Fitting a minibinder to a bacterial ASCH domain-containing protein

The site on this bacterial ASCH domain-containing protein posed a mixed chemical problem. An exposed strand offered backbone hydrogen bonds, hydrophobic side chains lay beside it, and charges of both signs surrounded them. A binder had to displace water from this surface while compensating the polar groups it covered. All structures and binding outcomes here were computed, and none was measured.

The target sequence was: MTAAASFWQASGLTGEYTVERFGDSAPLADALLELVLSGHKRATASLVRQFGASPLPRIGVHWIVCDGAGQPRVVLRTVSLRLGPFLSVTADFAHAEGENDRTRDGWLAAHRAYFTRVCGGAFDEETEEVLFERFEVAYRPEQA

The starting minibinder, 85 residues long, was: DDDDDDDAGLTPAERRRRRRLRRAANLTEISEGMDDEDAELQAALYVLRIAIRRLEFRAAAGDSSVYEVIDALEDELDELQRRAR

The two are predicted to dock like this:
Amino acid sequence: MTAAASFWQASGLTGEYTVERFGDSAPLADALLELVLSGHKRATASLVRQFGASPLPRIGVHWIVCDGAGQPRVVLRTVSLRLGPFLSVTADFAHAEGENDRTRDGWLAAHRAYFTRVCGGAFDEETEEVLFERFEVAYRPEQA
Amino acid sequence: DDDDDDDAGLTPAERRRRRRLRRAANLTEISEGMDDEDAELQAALYVLRIAIRRLEFRAAAGDSSVYEVIDALEDELDELQRRAR
Repeated sequence: MTAAASFWQASGLTGEYTVERFGDSAPLADALLELVLSGHKRATASLVRQFGASPLPRIGVHWIVCDGAGQPRVVLRTVSLRLGPFLSVTADFAHAEGENDRTRDGWLAAHRAYFTRVCGGAFDEETEEVLFERFEVAYRPEQA
Repeated sequence: DDDDDDDAGLTPAERRRRRRLRRAANLTEISEGMDDEDAELQAALYVLRIAIRRLEFRAAAGDSSVYEVIDALEDELDELQRRAR
């Protein structure tokens, strides 16, 4: 049984789940996960292109988030989805995402850099559609 | 045969970019607690917009055969958005 499957079983939850990691590096994955665990992060943004042929997020689906070492740490549940242009991010969303200085301007600067990096330089902020996702914590094991 | 006389001299690529920008400016949002009819319409918009974007990436990767499908889906999207207003 995989670590993710064992974690899912321990959660007592049922239904569909995916296994995810925040960011594009182990240090970033650890940093962003810590924001979730501390209660500061309850939103995330993705480019539509990042899904490829993968299933789209839907309201109520669960996702296991792993740390930078690949260990499952939390189960999240999607509660809101908004599809819109990159520049349509709101100050409220940037605050809920909990990254950087939690401002809209800070969000734009950081995500412009991040999305440009993950797209290999092909990111066009005027035309890219962003999926703005809000979530709640569905399961987190007690830590010693 | 170019079919761009409707768009003030725009090339097909420029016309598609303009449609993409206009589509992106319309927001689609789904959340728990929405009225069922509103949620169903927003979900249909969500799925359709994602499908169009995925085909656009295939076109950008060199598959020009998908442009006719994109155009048809954009027309359906425009119709659905009129119903949502």

A script chose the swaps, and each step was compared with the best design so far, called the template.

Step 1 swapped L to M at position 45, in the binder's third helix, where leucine had no steady contact with the target. The change was predicted to be harmless, though no gain, and the template stayed. Methionine found no partner either.

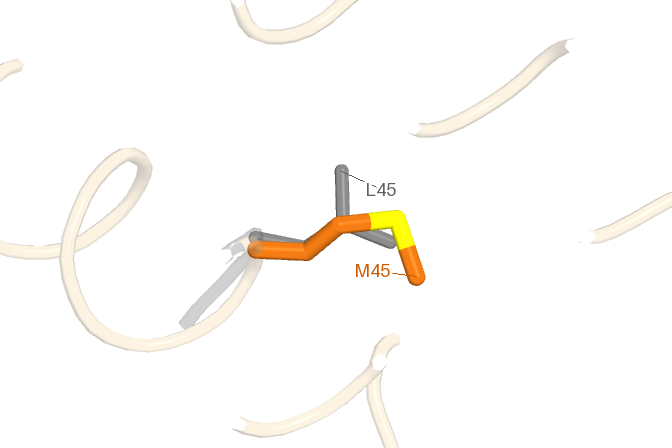
L to M at position 45, old side chain gray and new orange, with no target residue (otherwise blue) close enough to draw. In every panel, a dashed line is a polar contact in that particular model; only those that persist from model to model count as bonds in the text.

Step 2 changed L to P at position 27, in the loop before the binder's strand, where leucine only grazed target R82 through P85 and S88. This was predicted to be helpful, and P27 entered the template. Proline rested against target R82, although binder Y46 lost target L56. Its ring may have steadied the backbone for strand pairing.

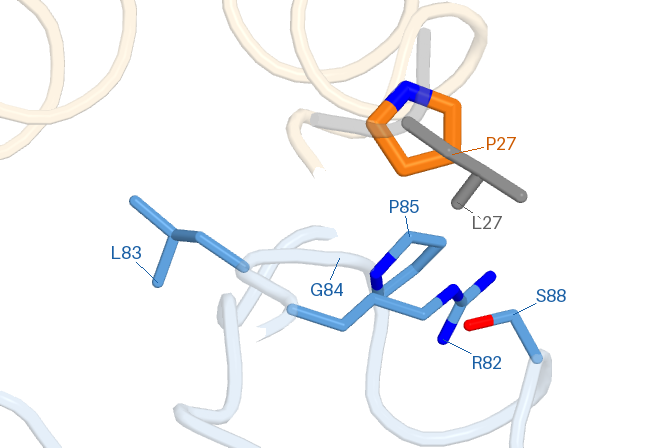
L to P at position 27, with target R82, L83, G84, P85 and S88.

Step 3 combined E to M at position 32 with I to M at position 50. The glutamate, just past the binder's strand, formed a salt bridge with target R77, touched I59 and V79, and hydrogen-bonded to V79 backbone to backbone. The third-helix isoleucine lay against target V48, L56 and L83. The pair was predicted to be very harmful and was dropped. Both methionines kept the hydrophobic contacts, and M50 added target F51, but the R77 bridge vanished, as did some contacts elsewhere. Neither swap could be blamed alone.

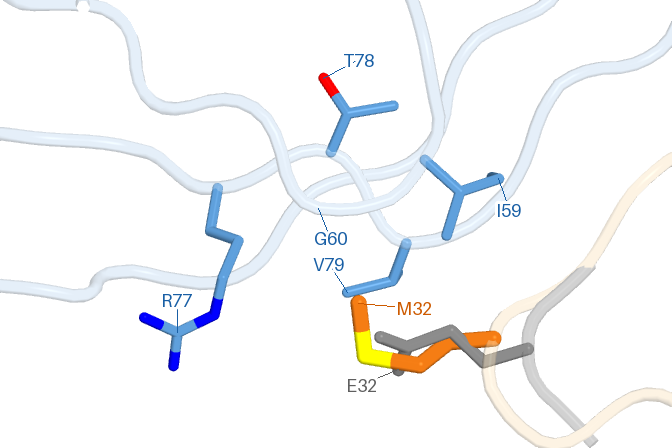
E to M at position 32, with target I59, R77 and V79.

Step 4 paired R to P at position 20, in the second helix, with Y to R at position 46, in the third. The arginine touched target T127, while the tyrosine met target L83 and L131 and hydrogen-bonded to the P57 backbone. Predicted to be very harmful, the pair was discarded. No reliable complex emerged. Proline might have disrupted its helix, or arginine might have suited the leucines poorly.

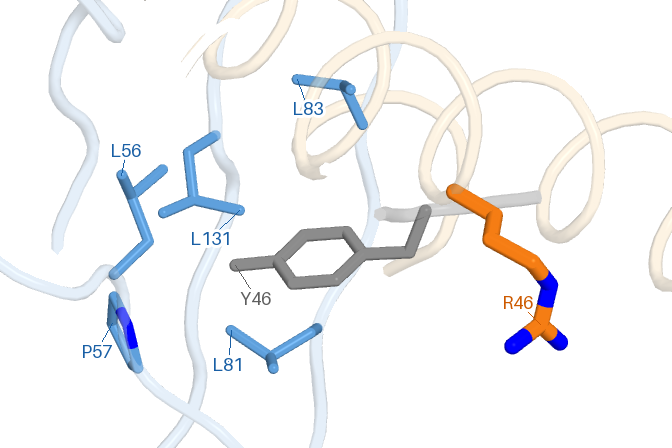
Y to R at position 46, laid onto the earlier pose, with target P57, L83 and L131.

Step 5 made I to V at position 30 and R to K at position 49. The strand isoleucine touched target I59 and paired with the L81 backbone, and the third-helix arginine lay on target L83 and bridged to E129. Together the swaps were predicted to be very harmful, so the template stood. The binder could not be placed with confidence. Both side chains were shorter, so lost reach at either was plausible.

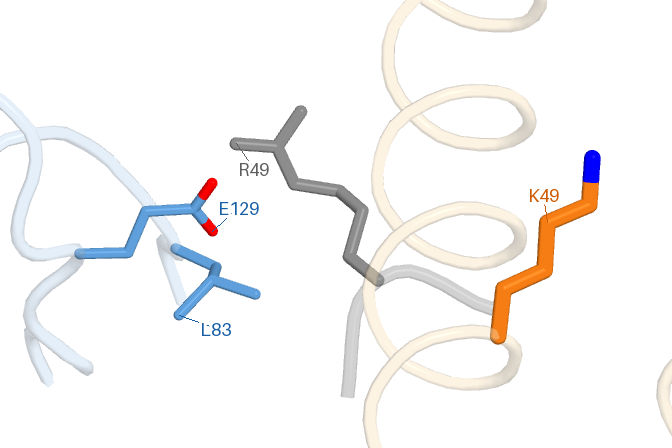
R to K at position 49, laid onto the earlier pose, with target L83 and E129.

Step 6 tried E to D at position 32, where glutamate met target I59, V79 and R77. The swap was predicted to be harmful and was not kept. Aspartate preserved the salt bridge and backbone bond but lost I59, suggesting that length mattered even with the charge intact.

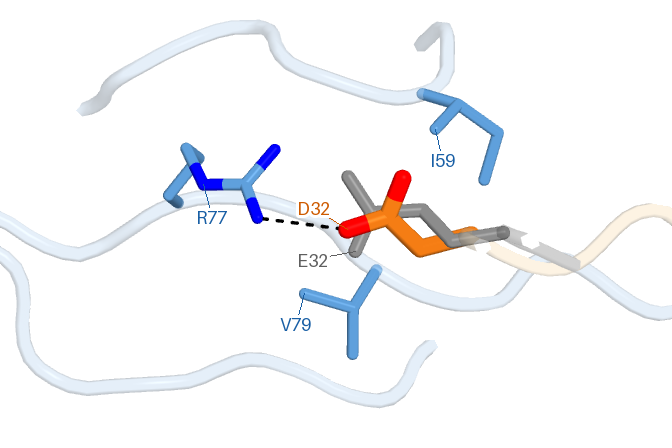
E to D at position 32, with target I59, R77 and V79.

Step 7 swapped R to K at position 17, where the second-helix arginine bridged to target D124 and E126 and touched T127. This was predicted to be harmful, and arginine stayed. Lysine held no lasting contact, probably because its single amine could not span the acids as arginine's broad guanidinium group had.

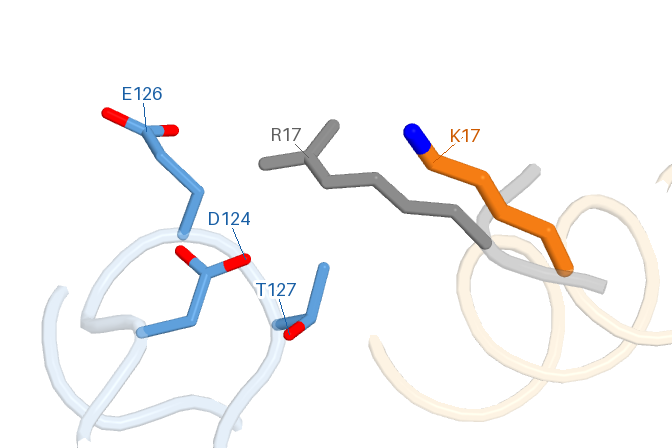
R to K at position 17, with target D124, E126 and T127.

Step 8 made E to R at position 32, reversing the charge that faced target R77 beside I59 and V79. The reversal was predicted to be harmful and was set aside. Arginine found a salt bridge with target E136, but lost I59 and sat near the positive R77, which apparently outweighed the gain.

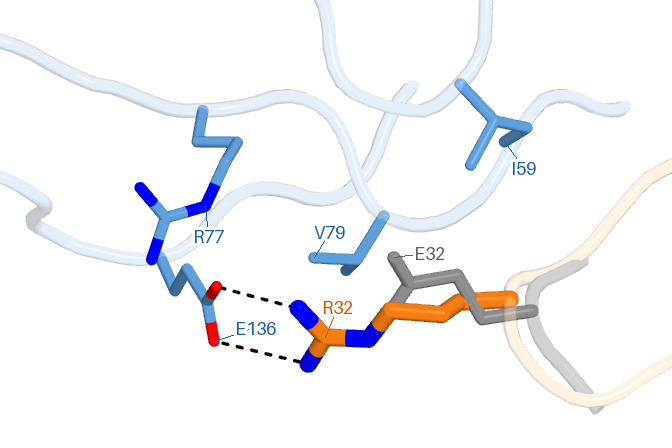
E to R at position 32, with target I59, R77, V79 and E136.

Step 9 changed R to K at position 53. This third-helix arginine touched target V48, bridged to E128 and lay near the target's own R49. The change was predicted to be harmful, leaving the template as it was. Lysine kept only V48, and binder R17 lost both its salt bridges, so weaker charge pairing was a likely cause.

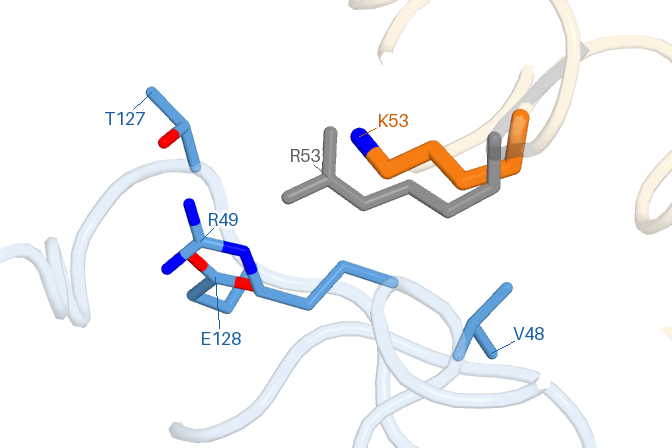
R to K at position 53, with target V48, R49, T127 and E128.

Step 10 swapped I to L at position 50, amid target V48, L56 and L83. It was predicted to be very harmful, and isoleucine remained. There was no dependable pose to inspect, but since the two residues are isomers, the patch probably required a particular shape as well as hydrophobicity.

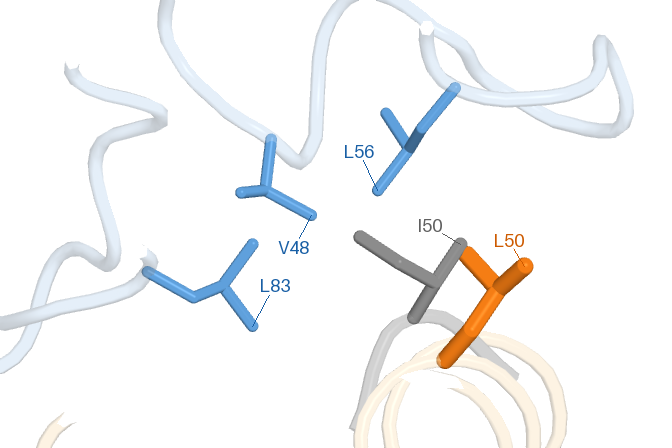
I to L at position 50, with target V48, L56 and L83.

Step 11 joined E to Y at position 32 with R to F at position 49, replacing the salt-bridge partners of target R77 and E129. The combination was predicted to be very harmful and was dropped. The binder's placement became uncertain. Neither aromatic could supply the missing charge, though their separate effects were unknown.

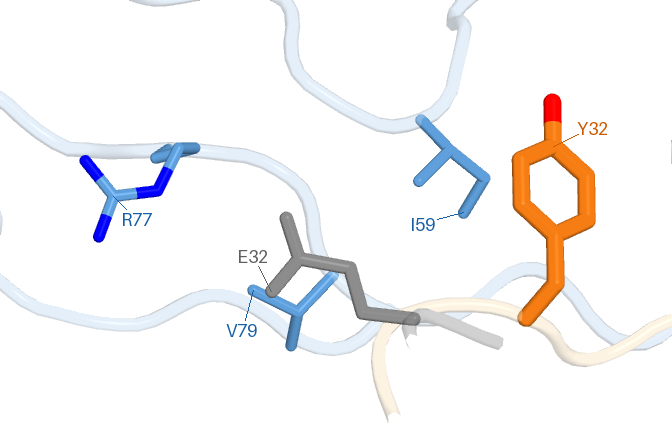
E to Y at position 32, with target I59, R77 and V79.

Step 12 tried Y to V at position 46, where tyrosine reached target P57, L83 and L131. Valine was predicted to be very harmful and was rejected. No trustworthy complex was found, perhaps because valine lacked both the ring's reach and the hydrogen-bonding hydroxyl.

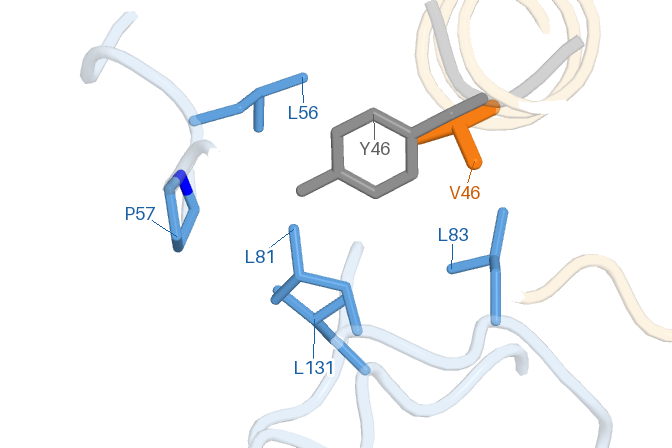
Y to V at position 46, with target P57, L83 and L131.

Step 13 swapped R to H at position 53, next to target V48, R49 and E128. This was predicted to be helpful, and H53 joined P27 in the template. Histidine gave up the salt bridge and settled against target V48 and E129. That fit may have been the benefit. Escaping the charge of target R49 was not a sufficient explanation, since lysine had escaped it too.

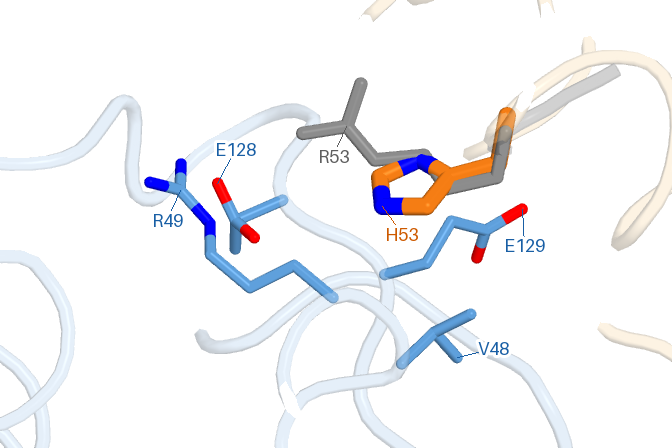
R to H at position 53, with target V48, R49, E128 and E129.

Step 14 combined Y to R at position 46 with F to R at position 57. The tyrosine now touched target L81 as well as P57, L83 and L131, and the phenylalanine, farther along the helix, leaned on target R49. The pair was predicted to be very harmful and was not carried forward. No pose was convincing. Charge among leucines, or repulsion from target R49, could have been responsible.

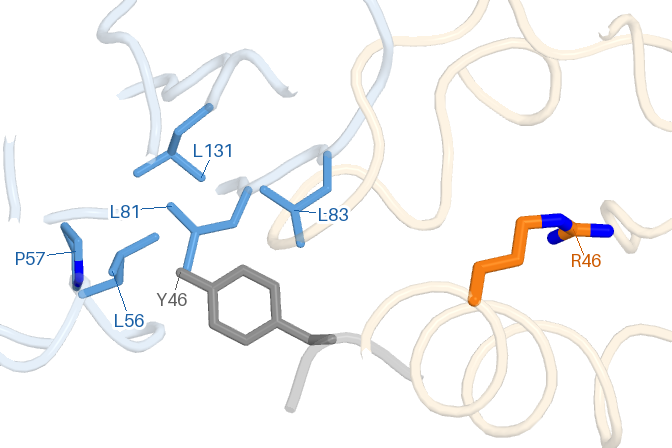
Y to R at position 46, laid onto the earlier pose, with target P57, L81, L83 and L131.

Step 15 changed S to Q at position 31, where the strand serine hydrogen-bonded to target S80. The swap was predicted to be harmful, so serine stayed. Glutamine touched S80 without that bond, possibly being too long to make it, and the binder's second helix lost some contact.

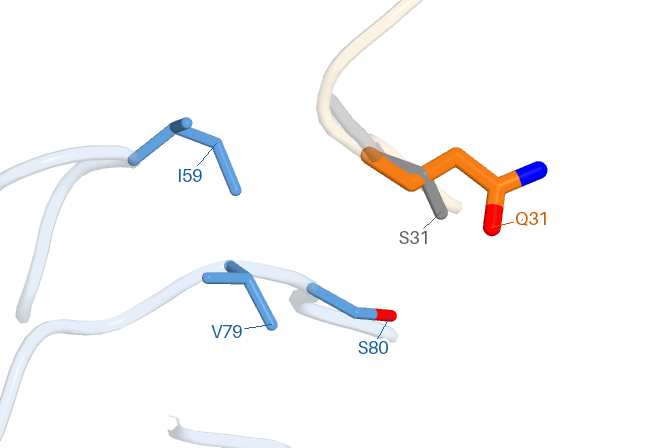
S to Q at position 31, with target I59, V79 and S80.

Step 16 made A to T at position 43 and F to L at position 57, both in the third helix. Alanine had no steady partner, and phenylalanine lay on target R49. The pair was predicted to be helpful, and both entered the template. Threonine stayed off the interface, while leucine kept the R49 contact. Binder T28 gained packing against target L83, as did binder H53 against target E128. The binder may have seated more snugly, but the credit could not be divided.

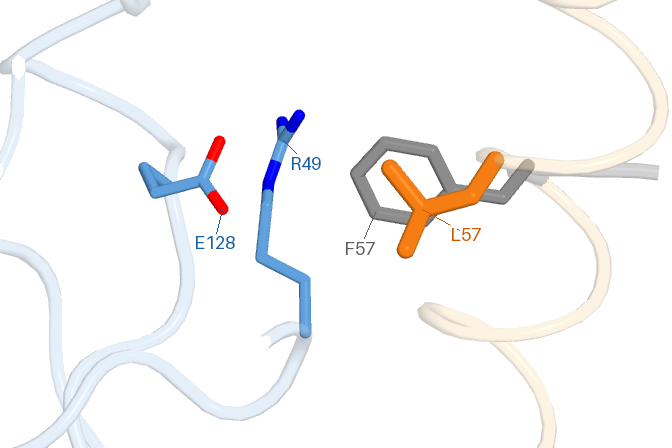
F to L at position 57, with target R49 and E128.

Step 17 swapped A to R at position 39, a third-helix site without steady target contact. It was predicted to be harmless but no improvement, and alanine stayed. Arginine also engaged nothing, which probably explained the indifference, although binder T28 and E29 lost some contact.

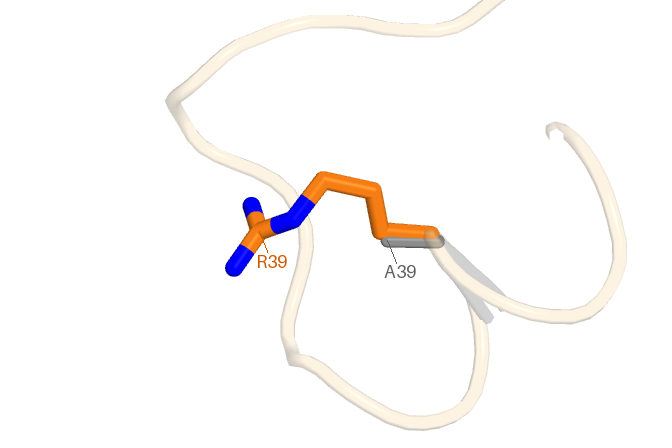
A to R at position 39, with no target residue close enough to draw.

Step 18 made H to R at position 53, where histidine touched target V48, E128 and E129 and hydrogen-bonded to E128. The reversion was predicted to be harmless, with no clear gain, and histidine stayed. Arginine regained the E128 bridge and its closeness to target R49. This time it also lay against E129, which may explain why histidine's earlier advantage disappeared.

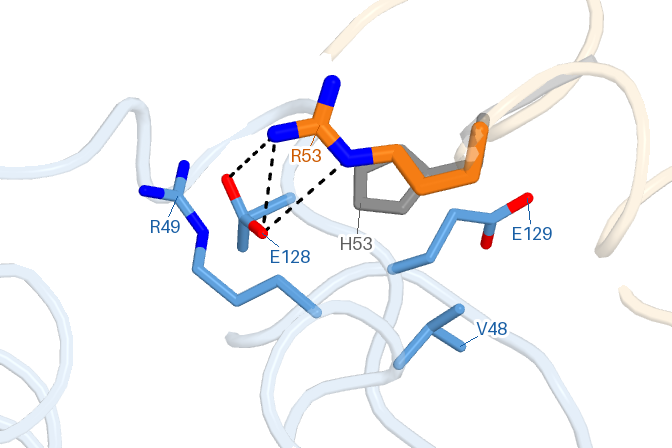
H to R at position 53, with target V48, R49, E128 and E129.

The best design was the template from step 16, carrying P27, T43, H53 and L57. It was predicted to be far better than the start, with a confidently modelled interface.

Its sequence was: DDDDDDDAGLTPAERRRRRRLRRAANPTEISEGMDDEDAELQTALYVLRIAIHRLELRAAAGDSSVYEVIDALEDELDELQRRAR

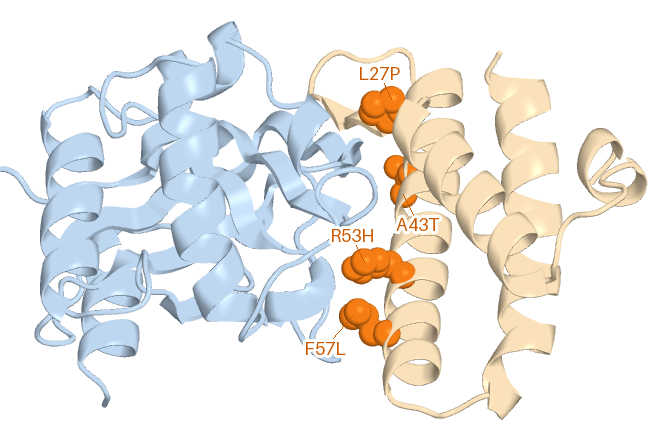
The whole final complex, target pale blue and binder pale orange, with side chains that differ from the start as orange spheres.

The predictions favored a binder whose residues 28 to 32 paired with the backbone of target V79 to L83, with proline leading in at 27, a small hydrogen-bonding serine at 31 and glutamate at 32, long enough to reach both target R77 and I59. Over the target's leucines, they favored tyrosine at binder position 46 and isoleucine at 50. Toward its acids, they favored arginine at 17 and probably at 49, which was changed only in pairs. Position 53 suited histidine or, in the later template, arginine, each touching target V48 and E129, while leucine at 57 was supported only together with threonine at 43. The swaps to avoid included seemingly mild ones: lysine at 17 or 53, aspartate at 32 and leucine at 50. At this modelled interface, a side chain needed suitable reach and shape as well as suitable chemistry.